Designing a minibinder against phage baseplate assembly protein V

The target is phage baseplate assembly protein V from Oscillospiraceae, possibly a single domain of it.

Target sequence: MGNEIRLGKVSAVDHPAGMVRVVYHEKDDDVTRMIPILSTVFSGVYSMPEVGDQVLVLHLSNGTEAGVVLGRPWSEKTKPPEGAEKLYRLDMDRAPGVAMVRYDGKAKDLTIHCDGTLNITAGGAITINGKTIDLN

Starting binder sequence: DSSAELAAFAKLSDEEWKRILQALKDFLKEYAREQGGELEFEYEVSGKDLTMRYELKSKKPYLHQNVANIIAAVKALKNQ

Backbone model:
Amino acid sequence: MGNEIRLGKVSAVDHPAGMVRVVYHEKDDDVTRMIPILSTVFSGVYSMPEVGDQVLVLHLSNGTEAGVVLGRPWSEKTKPPEGAEKLYRLDMDRAPGVAMVRYDGKAKDLTIHCDGTLNITAGGAITINGKTIDLN
Amino acid sequence: DSSAELAAFAKLSDEEWKRILQALKDFLKEYAREQGGELEFEYEVSGKDLTMRYELKSKKPYLHQNVANIIAAVKALKNQ
């Protein structure tokens, strides 16, 4: 009892399948089979942990073989890049700020940034309206 | 097969879900305590739905986000 929810460490990632293996060092290096990561969105967000990441797993029983990854919690060693009231931030790279969407709700500023290429395409029209539009 | 594991959670009885929610309560209380916080947590399993309510005392914003996200994930798994 009480073993259905555990923190473990990602030991392998199957990118095509969207699945991971998790190891529990405190349980004699017990490992899961390849298990899914729970998606909480309908439109198919793909974001996998890396080997070494700590993840929370919900198991079907007290055994460690089958389950589902619920997520990757923040911690003292893995803090969010920033935290503030009315801040919404998505980083797509593990390095903060390399590729991100950020909304500062106090200033009402939306930022979309990528160190590399930013492509915006549409099958129909793209409409851009602002008081000013600065083009380099 | 990822769909088989997810489907198995949907088939669990109310008693099995109560065990999961009790395990969640125990985990979250200890997890919060380890992070310097204090968590009160209550749950009910009623027919098709489960209710979870909590109060977290912590000055660490990431702990509030973690707890909220974990609870949301468990709700999503039940309601799939």
């Amino acid at each position: 009892m009480g073993n259905e929810i555990r923190l473990g460490k990602v030991s392998a990632v199957d990118h095509p399948a969207g699945m991971v293996r998790v190891v529990y060092h405190e349980k004699d290096d017990d490992v899961t089979r390849m298990i899914p990561i729970l998606s909480t969105v309908f439109s198919g967000v793909y974001s996998m942990p890396e080997v070494g990441d700590q993840v929370l797993v919900l198991h079907l029983s007290n055994g460690t073989e089958a389950g589902v990854v619920l997520g990757r919690p923040w911690s003292e060693k893995t803090k969010p890049p920033e935290g503030a009231e009315k801040l919404y931030r998505l980083d797509m790279d593990r390095a903060p700020g390399v590729a991100m969407v950020r909304y500062d709700g106090k200033a009402k500023d939306l930022t979309i940034h990528c160190d590399g290429t930013l492509n915006i395409t549409a099958g129909g029209a793209i409409t851009i309206n602002g008081k000013t539009i600065d083009l380099n | 097969d990822s769909s088989a594991e997810l489907a198995a959670f949907a088939k669990l009885s109310d008693e099995e879900w109560k065990r999961i929610l009790q395990a969640l309560k125990d985990f979250l209380k200890e997890y919060a305590r380890e992070q310097g916080g204090e968590l009160e947590f209550e749950y009910e399993v009623s027919g098709k739905d489960l209710t979870m309510r909590y109060e977290l005392k912590s000055k660490k914003p990431y702990l509030h986000q973690n707890v909220a996200n974990i609870i949301a994930a468990v709700k999503a798994l039940k309601n799939q």

All structures here are computer models, and every binding effect is predicted from them rather than measured.

1. Are the binder mutations E5→M, I20→R and A76→R, taken together, harmful or helpful? Prediction: helpful, apparently. In helix 1, M5 keeps the glutamate's contacts with target P36 and A66 and adds I35 and G67, a largely nonpolar patch suited to methionine. In helix 2, R20 still lies against target L58, but also reaches E4 and hydrogen-bonds to the backbone of H59 and L60. In helix 3, R76 meets target L38 and V41, where alanine had no steady contact. Any of these could contribute, and all are carried into the current lead.

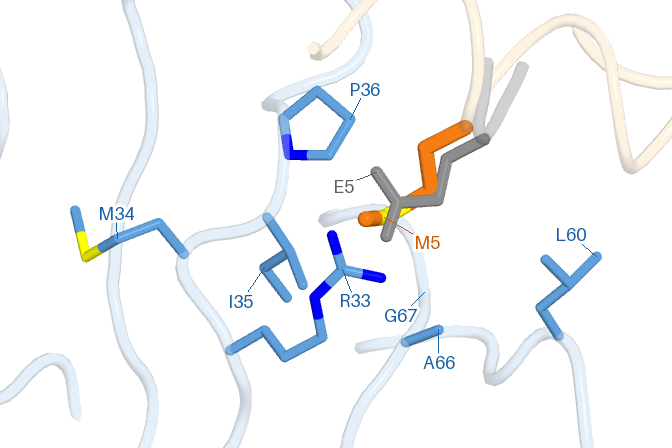
E5→M near target I35, P36, A66 and G67, with the old side chain gray, the new one orange and target residues blue. The close-ups each come from a single predicted structure, whose polar contacts are dashed; only those that persist from model to model count as bonds in the text.

2. Would a candidate with M5→K, Y62→F and L77→Q bind more strongly or more weakly than the current lead? Prediction: far more weakly, it seems. No reliable bound structure emerges, so only the old contacts can guide us. Lysine brings charge to the patch around target P36, phenylalanine lacks the hydroxyl for Y62's hydrogen bond to target E76, and glutamine puts a polar group beside target L38. Their shares of the loss are unknown.

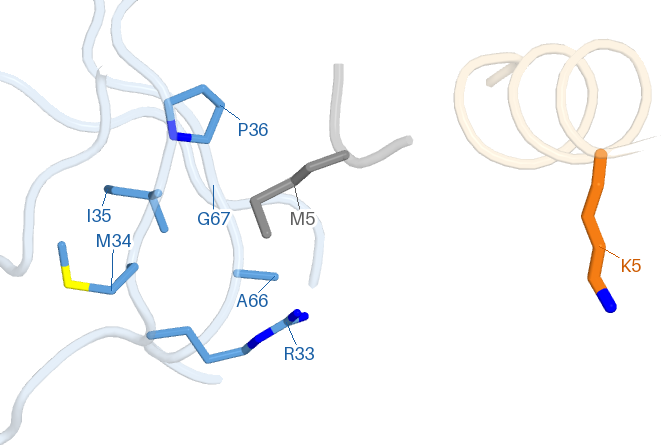
M5→K laid onto the current lead's pose, near target I35, P36, A66 and G67.

3. In a word or two, what does F9→R do to binding? Prediction: steep decline. The helix 1 phenylalanine rests on target L58, H59, L60, G67 and V68, while arginine retains only L60. Binder S2, M5 and R20 lose contacts too. A flexible, charged side chain probably cannot replace a flat ring on this mostly hydrophobic surface.

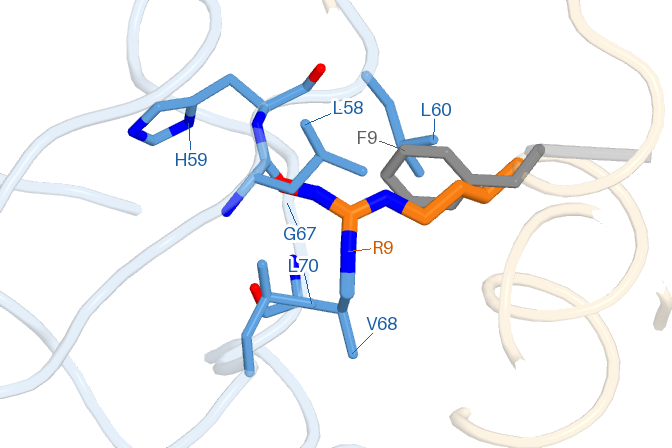
F9→R among target L58, H59, L60, G67 and V68.

4. We need a binder at least as good as the current lead. Does Y62→W clear that bar? Prediction: yes, it roughly matches it. Both rings sit against target W74, S75 and P80. Tryptophan gives up the hydrogen bond to target E76 and leans on that residue instead, plausibly an even trade. The current lead keeps Y62.

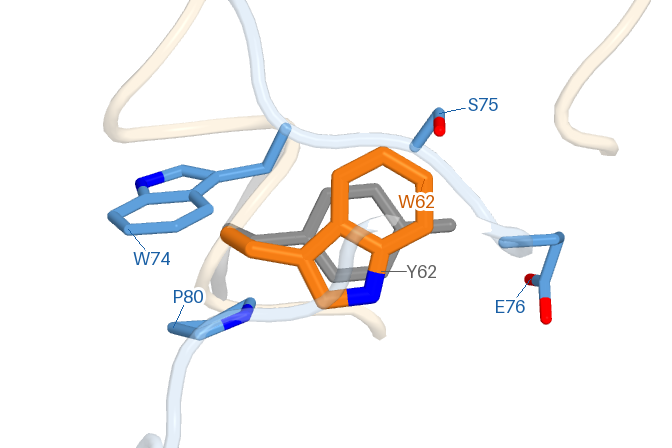
Y62→W beside target W74, S75, E76 and P80.

5. What is the call on L6→H, N66→S and L77→Y: keep, cut or indifferent? Prediction: cut; binding worsens. Histidine loses the leucine's hold on target P36 and V68. The shorter S66 still hydrogen-bonds to the backbone of target W74 but no longer nestles against P73 and W74. Y77 adds target V68 to its L38 contact. Lost packing may explain the result, though no single mutation can be blamed.

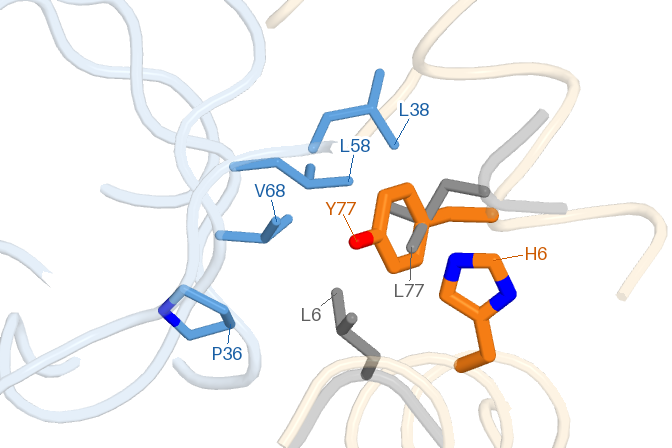
L77→Y and L6→H near target P36, L38, L58 and V68.

6. Is the combination F9→L, N66→E and L77→R harmful or helpful? Prediction: very harmful, apparently. The model cannot place this candidate with confidence. Leucine offers less surface than F9, glutamate lacks the amide with which N66 can donate a hydrogen bond to the backbone of target W74, and arginine brings charge next to target L38. Each is a possible cause.

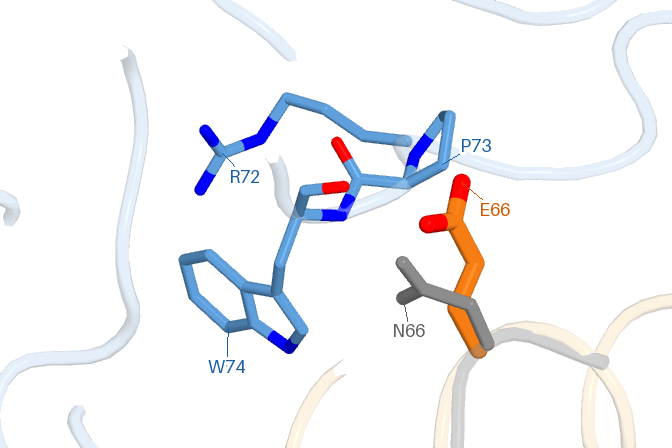
N66→E laid onto the current lead's pose, near target R72, P73 and W74.

7. Would Y31→D make a stronger or a weaker binder? Prediction: stronger, it seems. In the current lead this helix 2 tyrosine hydrogen-bonds to the backbone of target W74, whereas aspartate has no lasting contact with the target. The contacts do not explain the gain. D31 joins the current lead.

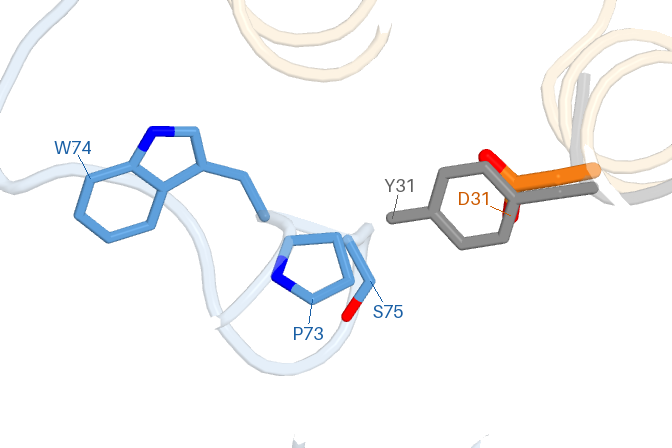
Y31→D near target P73, W74 and S75.

8. What change in binding follows from F9→Y, R19→Y and Q65→E? Prediction: negligible. Y9 preserves most of the ring's packing and adds hydrogen bonds to the backbone of target L58 and V68. Binder position 19 loses a faint contact with target E4, and E65 merely grazes target W74, to which Q65 was hydrogen-bonded. Gains and losses may cancel, but tyrosine looks tolerable at position 9. None of these mutations is retained.

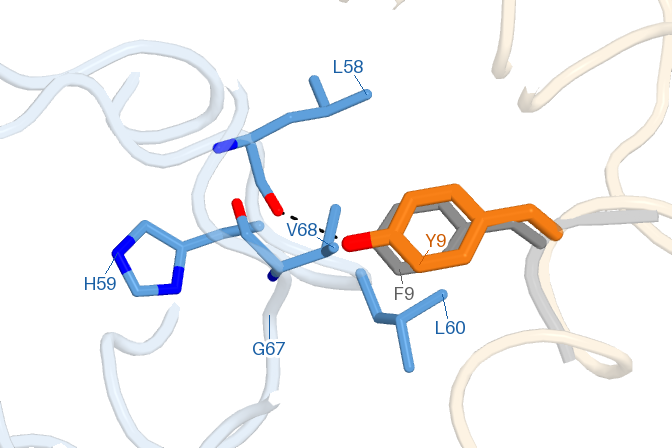
F9→Y among target L58, H59, L60, G67 and V68.

9. Does S2→L at least equal the current lead? Prediction: yes, it comes out about level. At the start of helix 1, serine touches target M19, while leucine reaches P36 and V41 instead. Binder R76 gains target F42, but M5 loses I35, and L6 loses P36 and V68. Packing seems to be redistributed with no net benefit, and S2 stays.

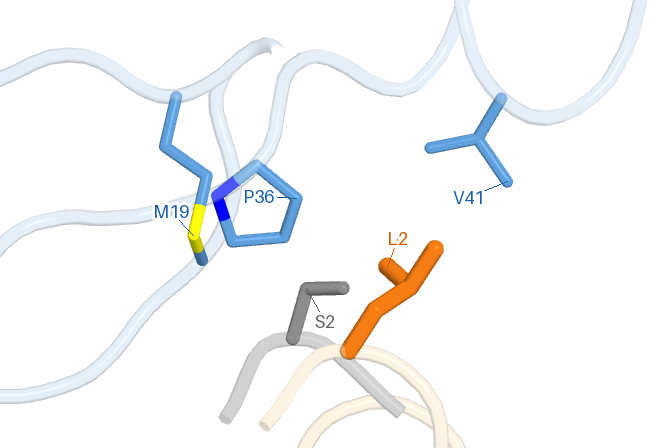
S2→L near target M19, P36 and V41.

10. Keep, cut or indifferent on R20→E, L24→F and Y62→F? Prediction: cut; binding worsens sharply. There is no dependable bound model to inspect. Glutamate cannot donate R20's hydrogen bonds to the target backbone and may be repelled by target E4. F24 adds bulk against target I5, and F62 again removes the hydroxyl near target E76. These effects cannot be separated.

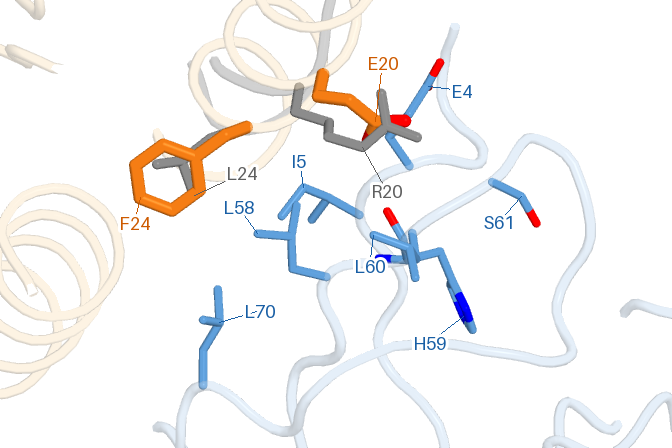
R20→E and L24→F laid onto the current lead's pose, near target E4, I5, L58, H59 and L60.

11. Do R20→F, N66→Y and V74→L harm or help? Prediction: they do great harm, apparently. The binding arrangement is again uncertain. Rings replace binder R20 and N66, both of which hydrogen-bond to the target backbone, and leucine enlarges the side chain resting on target L70. Lost hydrogen bonds, crowding or both could be responsible.

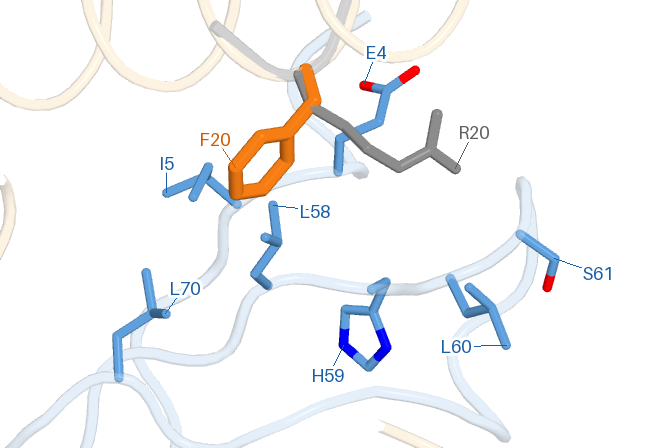
R20→F laid onto the current lead's pose, near target E4, L58, H59 and L60.

12. Is a candidate with F9→E, L24→I and L77→I a stronger or a weaker binder? Prediction: much weaker, it seems. No convincing complex is found. The isoleucines stay hydrophobic but change the shapes presented to target I5 (from position 24) and to L38 and V68 (from position 77). Given candidate 3, a charge in place of F9 is the leading suspect, although it is not tested alone here.

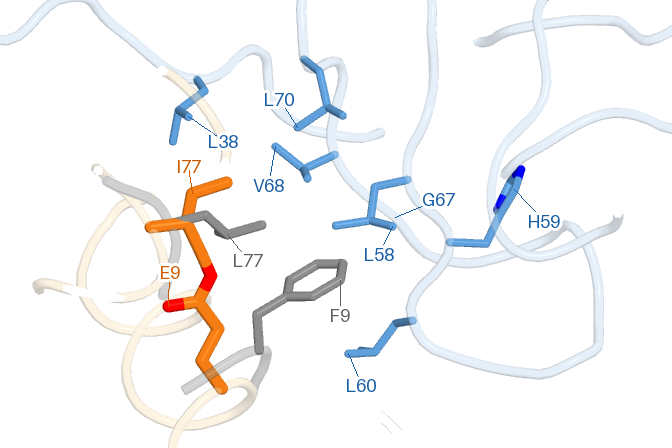
F9→E and L77→I laid onto the current lead's pose, near target L38, L58, L60 and V68.

13. Which verdict describes the effect of M5→S on binding? Prediction: decline. Serine keeps target P36 but lets go of I35, A66 and G67. Binder R20 picks up packing on target L60, evidently too little to compensate. This lone mutation suggests that methionine's nonpolar reach matters.

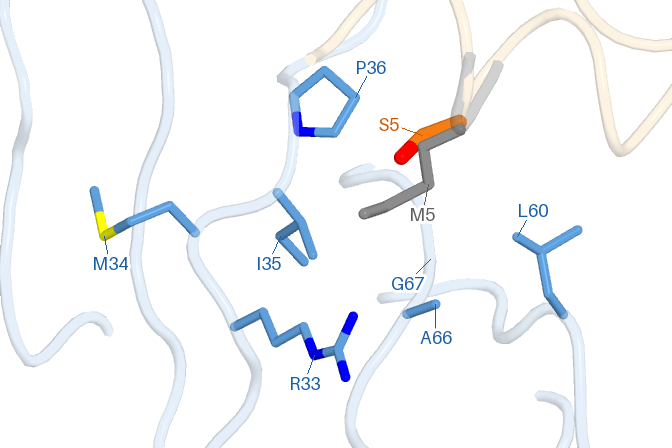
M5→S near target I35, P36, A66 and G67.

14. Do A8→Y, F27→W and Y62→Q together meet the bar set by the current lead? Prediction: no, they fall short. Y8 touches only target L60, as alanine did. W27 extends from target I5 and L56 to L7 and P73. Q62 keeps target W74 and P80 but loses S75 and the hydrogen bond to E76. Losing the ring at 62 may outweigh the added contacts, or the larger rings elsewhere may fit poorly.

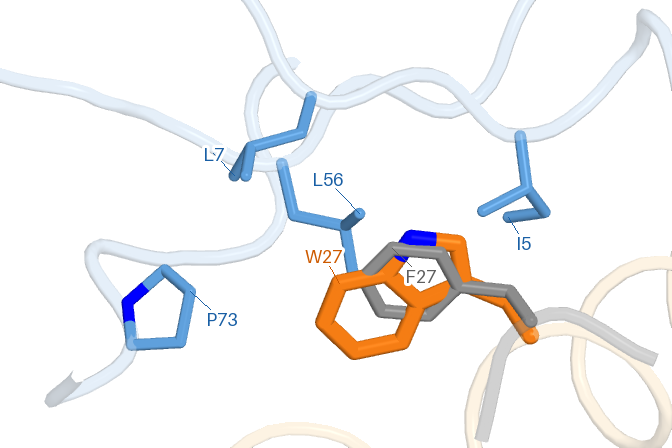
F27→W beside target I5, L7, L56 and P73.

15. What is the call on F9→Q: keep, cut or indifferent? Prediction: cut; binding drops steeply. Like arginine, glutamine holds only target L60, and binder S2, L6 and A8 also lose contacts. A new hydrogen bond from binder R20 to the backbone of target S61 does not rescue it. Glutamine is neutral, so the shared problem is probably the loss of the hydrophobic ring, beyond any effect of charge.

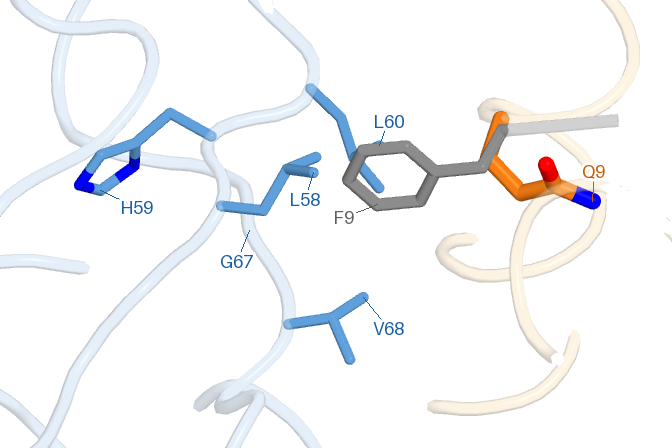
F9→Q among target L58, H59, L60, G67 and V68.

16. Are S2→A, Y62→W and A73→V harmful or helpful as a set? Prediction: helpful, apparently. A2 contacts target P36 in place of M19, and W62 makes the same trade as in candidate 4. In helix 3, V73 settles against target L38 and L70, which alanine only brushed. Filling that hydrophobic gap is a plausible explanation, since W62 alone was neutral in an earlier lead, but valine's part is not isolated. All are carried forward.

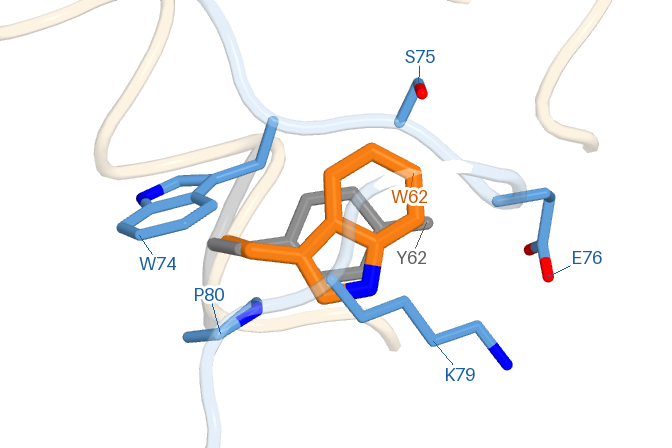
Y62→W beside target W74, S75, E76, K79 and P80.

17. Would L77→Y alone give stronger or weaker binding? Prediction: far weaker, it seems. Leucine touches just target L38. Tyrosine also reaches V68 and L70 and hydrogen-bonds to the backbone of L38 and V69, while binder R76 gains L38 and V73 loses it. The large ring may disturb the fit of helix 3, but the contacts alone do not account for so large a loss. L77 stays.

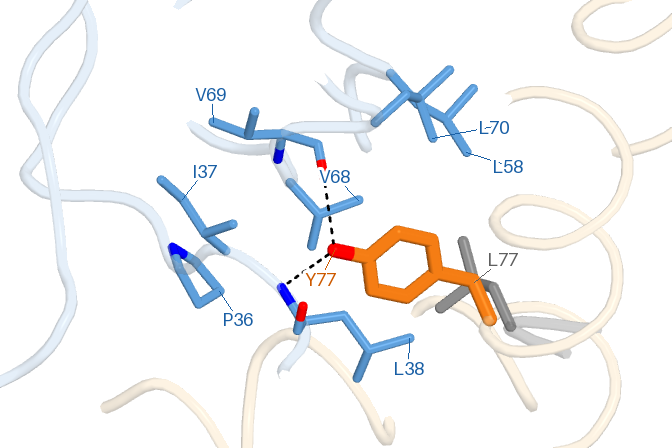
L77→Y among target L38, V68, V69 and L70.

The best design overall is candidate 16, which carries S2→A, E5→M, I20→R, Y31→D, Y62→W, A73→V and A76→R. It has a confidently modelled interface and is predicted to bind far better than the starting design.

Final binder sequence: DASAMLAAFAKLSDEEWKRRLQALKDFLKEDAREQGGELEFEYEVSGKDLTMRYELKSKKPWLHQNVANIIAVVKRLKNQ

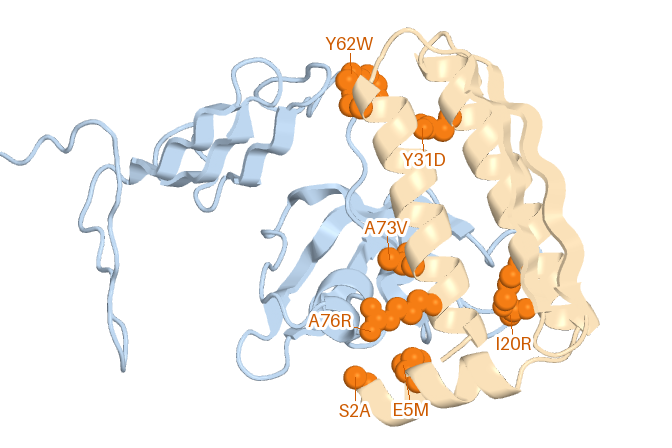
The final complex, with the target pale blue, the binder pale orange and side chains that differ from the start as orange spheres.

What does this target want from a binder? The predictions favor hydrophobic coverage of its strands, with hydrogen bonds alongside. In helix 1, they favor an aromatic ring at position 9 against target L58, L60 and V68, and a long nonpolar side chain at 5 against target P36, A66 and G67. In helix 2, the best design uses R20 to hydrogen-bond to the backbone of target H59 and L60, while L24 and F27 cover target I5. Aspartate is favored over tyrosine at 31, for reasons the contacts do not show.

In helix 3, tyrosine or tryptophan at 62 suits the target loop from W74 to P80. Q65 and N66 hydrogen-bond to target W74, and nearby binder K60 forms a salt bridge with target E76. Modest aliphatic side chains at 70, 73, 74 and 77 cover target L56, L70 and L38, and R76 reaches target F42. Many of these positions were changed only in groups or not at all, so their individual importance is less certain.

The predictions argue most directly against arginine or glutamine at 9, serine at 5 and tyrosine at 77. Every candidate that replaces R20 or N66 also fares worse, though always with other mutations present. Extra contacts alone do not guarantee better predicted binding.